# Reading the interface between a minibinder and FliS

The starting design is a 78-residue minibinder that lays four helices against its target, the flagellar secretion chaperone FliS from Gammaproteobacteria.

Starting design: QFLDFLRAFRRISLNGGGGSAEERRKYFRERLRKAVQPSEEDIRFLREYLRLAFNDDLSAAEELEELARRFAEYKRRR

Target: MAVQKTKAALIMEAQAADMTAHQVISLLLEGALERVGQAKYCISSGNTEDKALLFGKIIAIINGLRNSLDLAAGGEIAQNLDGLYDYMANRVGDAATTEEYAVMNEIEALLLEIKCGWDDIAMGQQQEKMTA

Modelled complex:
């Protein structure tokens, strides 16, 4: 059915209807990271066809995350994140004319930082619900 | 610019301490939550993204790209 699926990702896919919006976005960030890893492997092995499909998937996930932003309500942070997602999508789109592996490493680092910040919200939401 | 933005994300987890640190973390979390506040329909699109993102079938990549276009069109109309 799927490539070397991770345990949690496959189980969460089956349970997506019960997931919070935060969990859905967290898994999308994880999914993009896994695709970046697969793309790095394709670059190293010369698999240009699969690489191109993975780049397309990465760009699509980034654009999905970008479209989940509320620019009206989110202020400067939403605008900055929108700009960061735009940068990342363009970097992947231009990767074929540059150093593709280095681009993937950059995208990986950026996705990890975003995911780290995003996952930290869950701890804050637990605290707010406890005190409310 | 982007580095400063990422540092703002990380301040929540690093907890600088000091008088107003807790208020700053609450303020930042509130703003970040508002920045990414998908509607129920947005979440329906994003759940389909999950199904396609973790599927390595070649057709899934094309489906995901089409889904991205439909989501963007939906957002433009809203």
């Amino acid at each position: 059915m799927a490539v070397q699926k991770t345990k949690a990702a496959l189980i969460m896919e089956a349970q997506a209807a019960d997931m919070t919006a935060h969990q859905v976005i967290s898994l999308l960030l994880e999914g993009a990271l896994e695709r970046v890893g697969q793309a790095k492997y394709c670059i190293s092995s010369g698999n240009t066809e699969d690489k191109a499909l993975l780049f397309g998937k990465i760009i699509a996930i980034i654009n999905g995350l970008r479209n989940s932003l509320d620019l009206a309500a989110g202020g400067e942070i939403a605008q900055n994140l929108d700009g960061l997602y735009d940068y990342m999508a363009n970097r992947v789109g231009d990767a074929a004319t540059t150093e593709e592996y280095a681009v993937m490493n950059e995208i990986e680092a950026l996705l990890l930082e975003i995911k780290c910040g995003w996952d930290d919200i869950a701890m804050g939401q637990q605290q707010e619900k406890m005190t409310a | 610019q982007f580095l400063d933005f990422l540092r703002a994300f990380r301040r929540i987890s690093l907890n600088g301490g000091g008088g107003s640190a807790e208020e700053r973390r609450k303020y930042f979390r509130e703003r970040l939550r508002k920045a990414v506040q998908p509607s129920e329909e947005d979440i329906r699109f994003l759940r389909e993204y999950l199904r396609l993102a973790f599927n390595d079938d070649l057709s899934a990549a094309e489906e995901l790209e089409e889904l991205a276009r439909r989501f963007a069109e939906y957002k433009r109309r809203r």

Binder helix 1 rests on target L81, L84 and Y87, and helix 2 on target I77, W118 and I121. Helix 3 follows the surface around target V24 and L28, while helix 4 runs from target L53 to N67.

Nothing here is measured in a lab: structures and outcomes alike are computer predictions. Each design edits the parent sequence, the best binder so far, and is compared with it. Only favorable designs pass their edits on.

## Aromatic contacts along the helices

Q: How does F2W+K34E+F54L+K75R fare, with one edit in each helix?

A: It is computed to be unfavorable. W2 and E34 keep the old contacts, and L54 stays on target G31 while adding a backbone hydrogen bond to target R35. R75 lacks the lysine's hydrogen bond to target N67, and helix 4 loses packing elsewhere. That loosening may matter, but no edit is isolated.

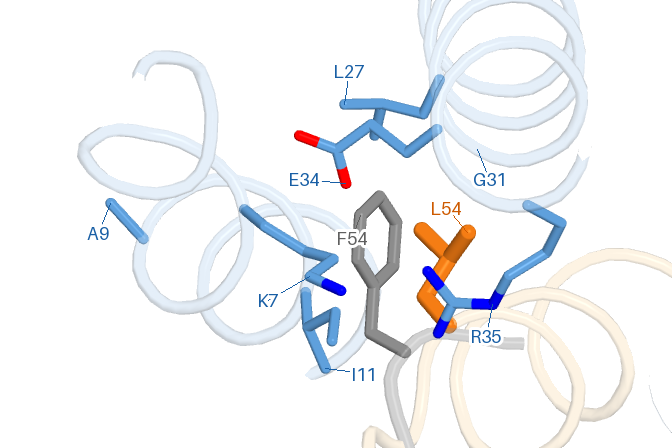
F54L beside target G31 and R35, with the old side chain gray, the new one orange and target residues blue. Here and below, any dashes link polar atoms that lie close in one sampled model; some don't hold up in repeat predictions, and the text doesn't count them.

Q: What does F71L do in helix 4?

A: This edit is computed to be strongly unfavorable. F71 lies over target G64 and N67, whereas the edited binder cannot be placed reliably. A broad ring probably covers the surface left open by glycine better than leucine does.

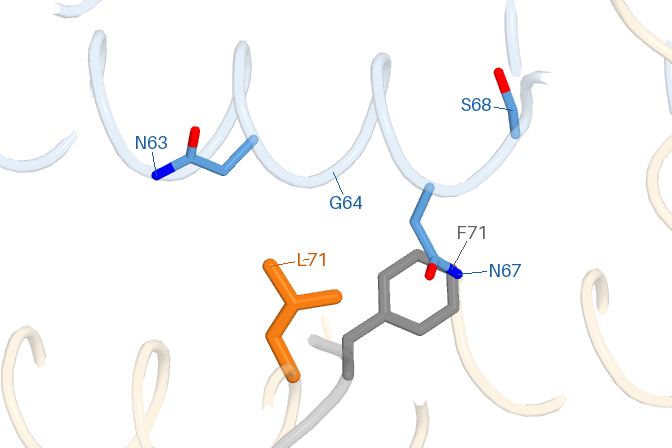
F71L near target G64 and N67.

Q: What about F2I, in helix 1?

A: The computed effect is neutral. Isoleucine gives up target G83 but keeps L84 and Y87, suggesting that a smaller hydrophobic side chain can serve here.

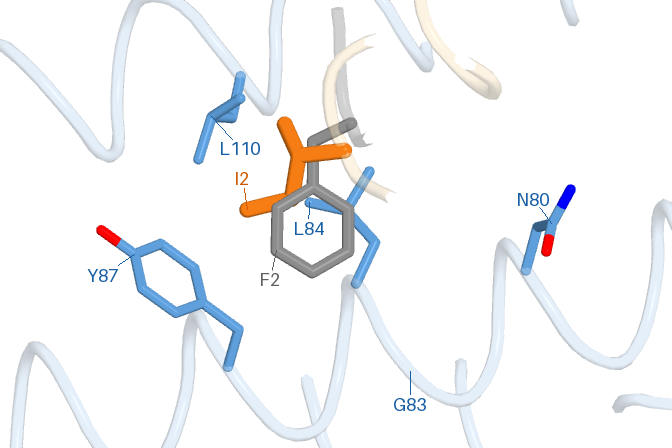
F2I with target G83, L84 and Y87.

## Helix 4 and the wider interface

Q: How does L32Y+A61L+L64E+A72L, in helices 2 and 4, compare?

A: The combination is computed to be unfavorable. Y32 keeps target W118 and I121, adds I77, L81 and G117, and hydrogen-bonds to the target I114 backbone. E64 trades packing on target K57 and A60 for a salt bridge with K57. L61 shifts from target L53 and K57 to G56, and L72 stays peripheral. Losses along helix 4 may outweigh the gains.

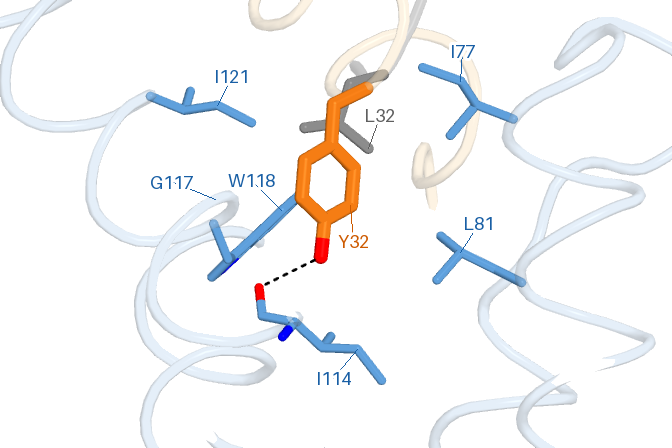
L32Y among target I77, L81, I114, W118 and I121.

Q: What follows from D56W, in the loop before helix 4?

A: It is computed to be unfavorable. D56 only grazes target Q38, yet with tryptophan no dependable binding arrangement emerges. That faint original contact does not explain the result.

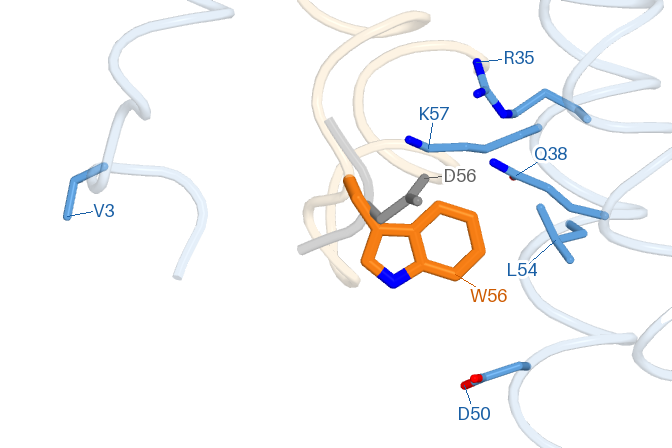
D56W near target R35, Q38 and K57.

Q: How does helix 4 respond to A72Y?

A: Tyrosine here is computed to be unfavorable. Like alanine, it merely brushes target N67. Elsewhere, binder F2 swaps target L84 for E106, but the contacts offer no clear cause.

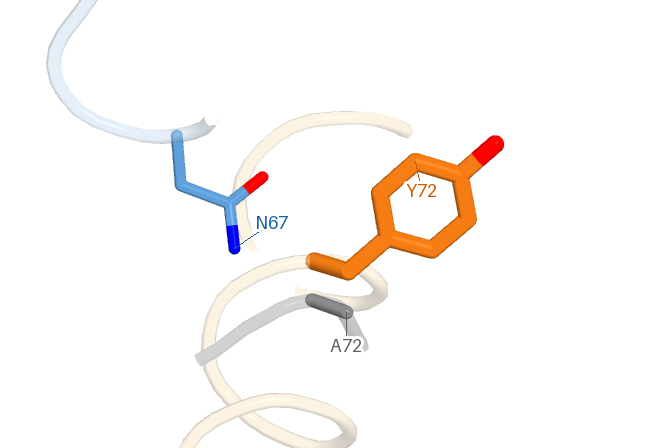
A72Y beside target N67.

Q: What does F2I+F5L+A61L+A72S do across helices 1 and 4?

A: Together the edits are computed to be neutral. I2 loses target G83, and L5 retains only glancing contact where phenylalanine packed. L61 adds target G56 and S72 hydrogen-bonds to target N67, while binder L52 and A53 lose backbone bonds to target K57. Gains and losses may cancel.

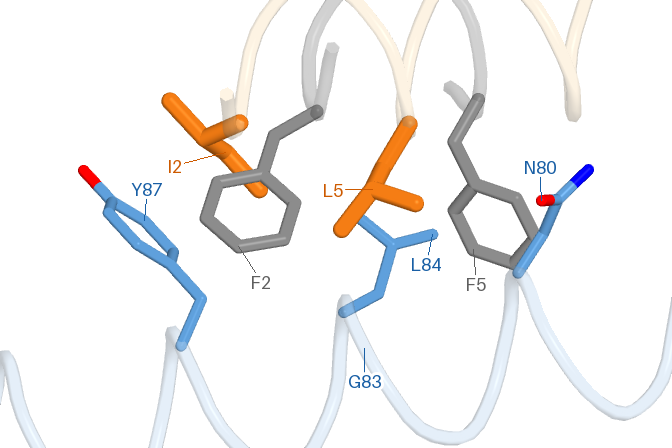
F2I+F5L near target L84 and Y87, with the old binder overlaid on the new pose.

Q: And L6I+A35D+A72G, in helices 1, 2 and 4?

A: This design is computed to be strongly unfavorable, and its placement is uncertain. In the parent sequence, L6 meets target L110 and E113, and A35 nestles against target I77 and A78 while bonding backbone to backbone with D70. Aspartate could repel that acidic neighbor, and glycine could weaken helix 4, but neither is tested alone.

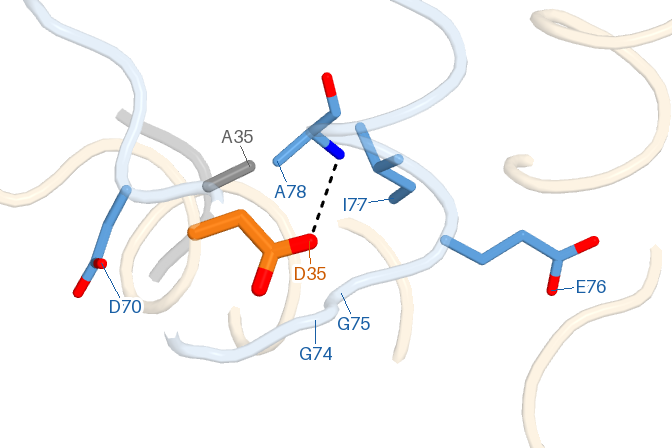
A35D beside target D70, I77 and A78.

## Helix 1 and the central loop

Q: What does F5L do by itself in helix 1?

A: Alone, it is computed to be favorable and joins the parent sequence. Phenylalanine contacts target I77, N80, L81 and L84, whereas leucine sits on L84 and Y87. Binder F2 leaves target L84 and reaches E106 and L110, so the smaller side chain seems to let helix 1 settle differently.

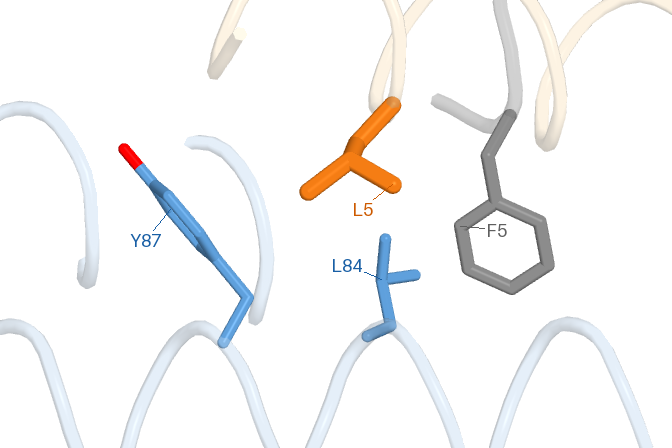
F5L against target L84 and Y87, with the old binder overlaid on the new pose.

Q: What is the effect of Q37R, in the loop after helix 2?

A: It is computed to be neutral. Both side chains only skim target S68 and D70, and arginine forms no salt bridge.

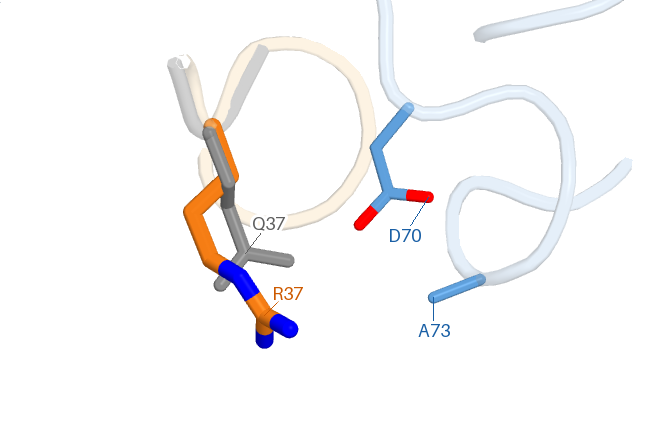
Q37R near target D70 and A73.

Q: How does the neighboring edit V36L fare?

A: The longer side chain is computed to be unfavorable. It keeps target I25 and W118 and adds L69, but binder Q1, I12 and R29 lose contacts. Extra bulk may nudge helices 1 and 2 out of position.

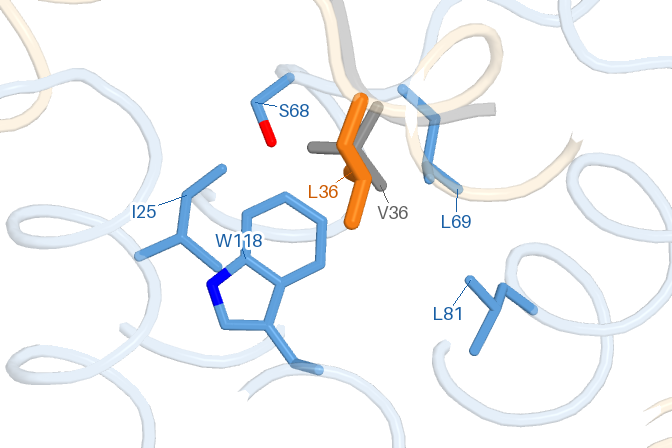
V36L among target I25, L69 and W118.

## The helix 3 face and its neighbors

Q: What comes of L6I+R31N+L50M, in helices 1 to 3?

A: The set is computed to be unfavorable. M50 adds target M19 to V24, L27 and L28, and N31 stays on target I77. I6 keeps target L110 but loses E113, a possible cost that cannot be separated from the other edits.

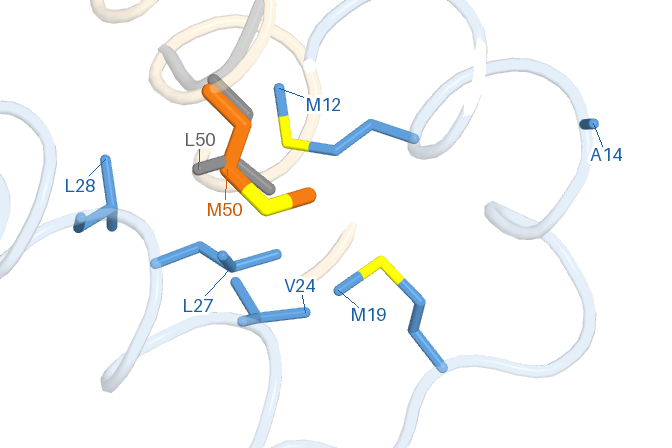
L50M with target M19, V24, L27 and L28.

Q: What does A53R do in helix 3?

A: Arginine is computed to be strongly unfavorable. It gains target G31 and a salt bridge with E34, but loses alanine's packing on target I61 and backbone bonds to R35 and K57. It also sits close to the positive charge of target R35. Repulsion and lost anchoring plausibly outweigh the salt bridge.

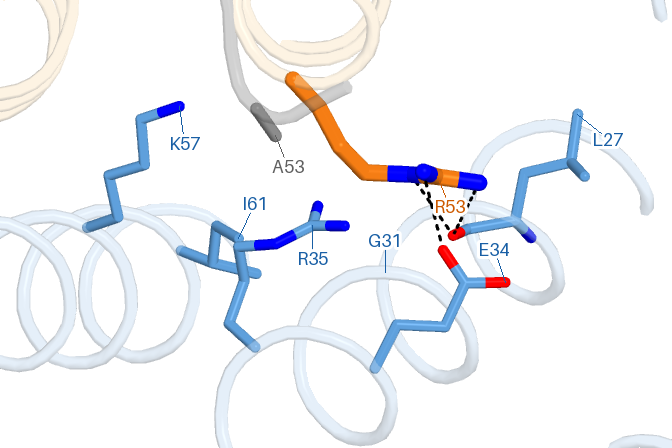
A53R near target E34, R35 and K57.

Q: How does Q1S+S13Q+A53M fare, editing the N-terminus and helices 1 and 3?

A: Computed to be favorable, all three edits carry forward. M53 keeps target I61 and the backbone bond to R35, and adds packing on target L28, G31 and R35. Q13 gains a hydrogen bond to target E113, while S1 largely releases target Y87. Flexible, uncharged methionine appears to suit its site, though the credit cannot be divided.

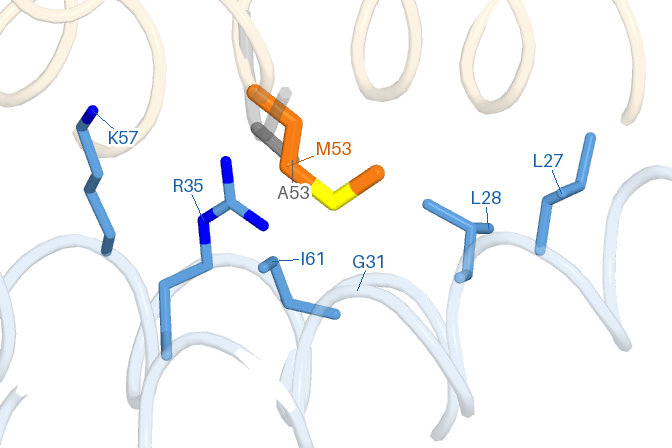
A53M among target L28, G31, R35 and I61.

Q: What happens with F2Y+L50Y+E65Y+K75Y, in helices 1, 3 and 4?

A: The tyrosines are computed to be strongly unfavorable, leaving no trustworthy pose. All four replaced residues touch the target. Crowding is plausible where binder L50 fits against target V24, L27 and L28, but any of the edits could contribute.

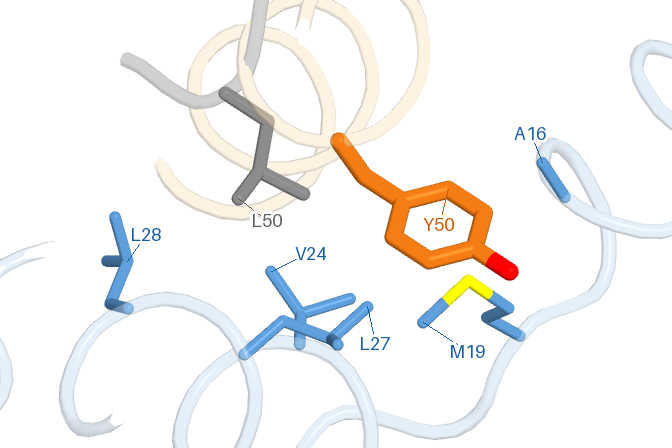
L50Y beside target V24, L27 and L28.

Q: What happens with R31G+L32F+Y49F+K75R, in helices 2 to 4?

A: This design is computed to be favorable and becomes the parent sequence. F32 adds target I77 and L81 to G117, W118 and I121. R75 hydrogen-bonds to the target backbone at N67 and L69, which it does not do in the first design. Binder G31 mostly withdraws from target I77, and F49 keeps target A60 and G64 but loses L28 and I61. Fuller packing and new bonds may explain the gain, though no edit is isolated.

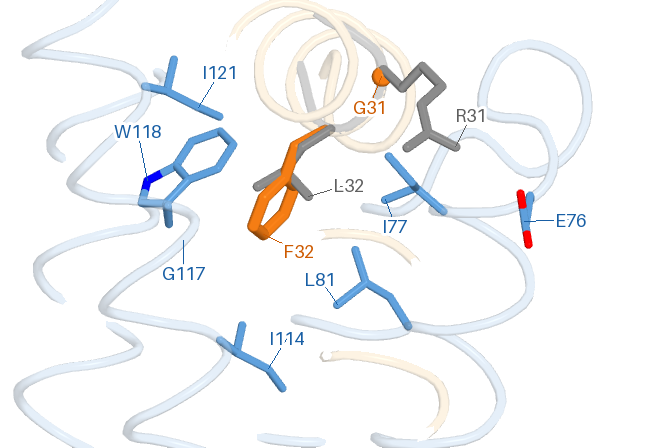
R31G+L32F near target I77, L81, W118 and I121.

## Contacts across the four helices

Q: How does F9L+S59D+F71L, in helices 1 and 4, compare?

A: It is computed to be strongly unfavorable. F9 spans target N80, L81, L84, E113 and I114, but leucine retains only L84. L71 loses target G64, and position 59 makes no lasting contact either way. F71L is damaging alone in an earlier design, and shrinking F9 may add to the cost.

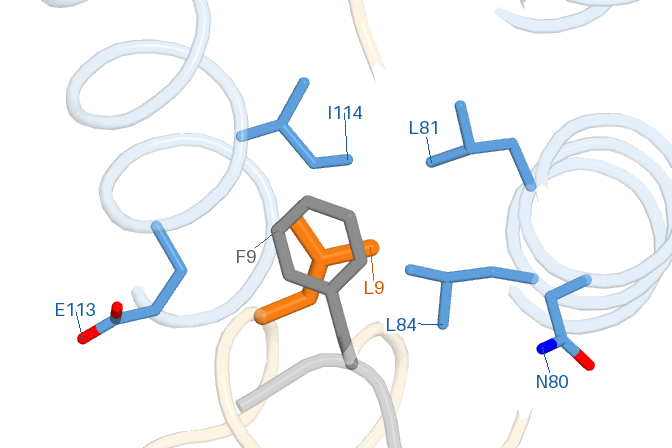
F9L with target L81, L84, E113 and I114.

Q: What about E22Y+M53F+D56G+R75L, spread from helix 2 to helix 4?

A: These edits are computed to be strongly unfavorable, and the binder has no reliable placement. Leucine cannot make R75's side-chain hydrogen bonds, and a rigid ring may not fit where M53 meets target L28 and I61. Both explanations are tentative.

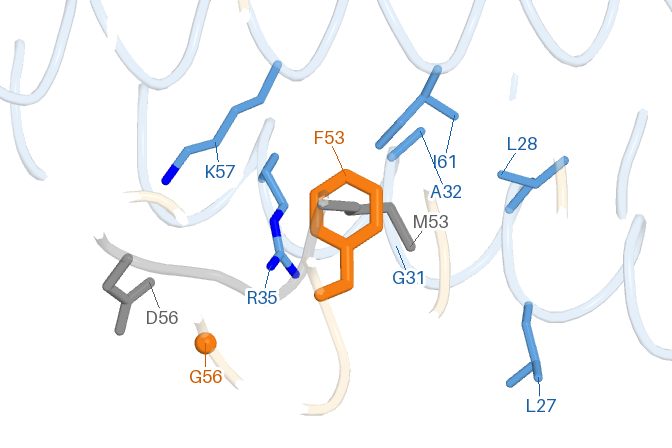
M53F+D56G near target L28, R35, K57 and I61.

Q: What does R33Y do in helix 2?

A: The edit is computed to be unfavorable. Arginine forms a salt bridge with target E128, whereas tyrosine scarcely reaches target I121. The lost charge pair is the likely cause.

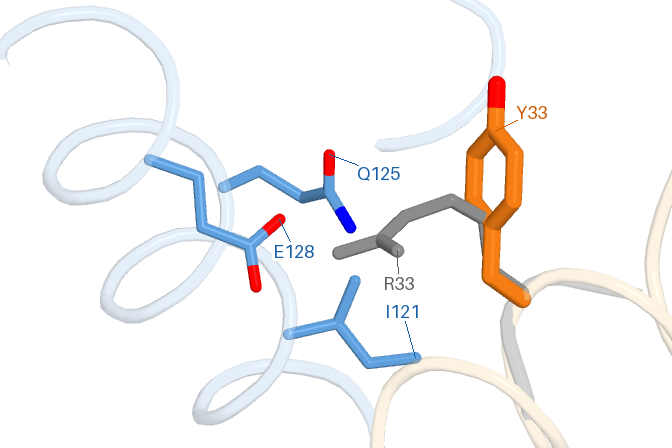
R33Y near target I121 and E128.

## The whole interface

The best design is Q1S+F5L+S13Q+R31G+L32F+Y49F+A53M+K75R. It is computed to be strongly favorable relative to the start, with a confidently predicted interface.

Final design: SFLDLLRAFRRIQLNGGGGSAEERRKYFREGFRKAVQPSEEDIRFLREFLRLMFNDDLSAAEELEELARRFAEYRRRR

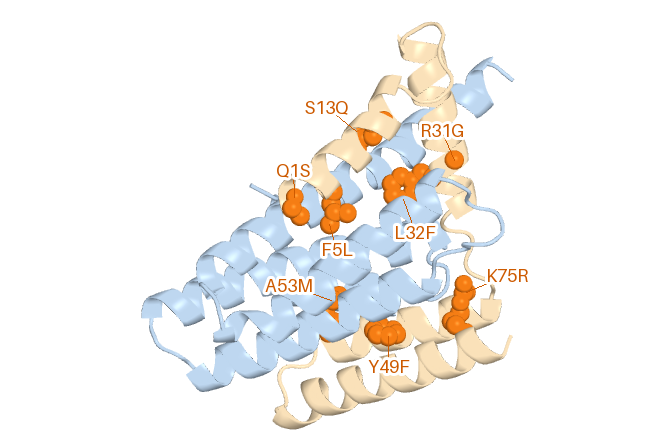
The final complex, with the target pale blue, the binder pale orange and side chains that differ from the start as orange spheres.

The predictions favor a binder with aromatic rings at three sites: F9 between target L81 and I114, F32 against target W118 and I121, and F71 over target G64. Moderate hydrophobic side chains suit the surrounding surfaces, with leucine at binder positions 5, 6 and 50, alanine at 35, valine at 36 and methionine at 53. Binder R10, R29 and R33 pair with target E113, D120 and E128, and R75 bonds to the target backbone. Several of these choices, including F32, M53 and R75, have support only from combined edits or modelled contacts.

The predictions argue against shrinking binder F71 to leucine, placing a positive charge beside target R35, giving up the R33 salt bridge, or adding bulk at binder positions 36, 56 and 72. They favor new contacts that leave the main hydrophobic anchors seated.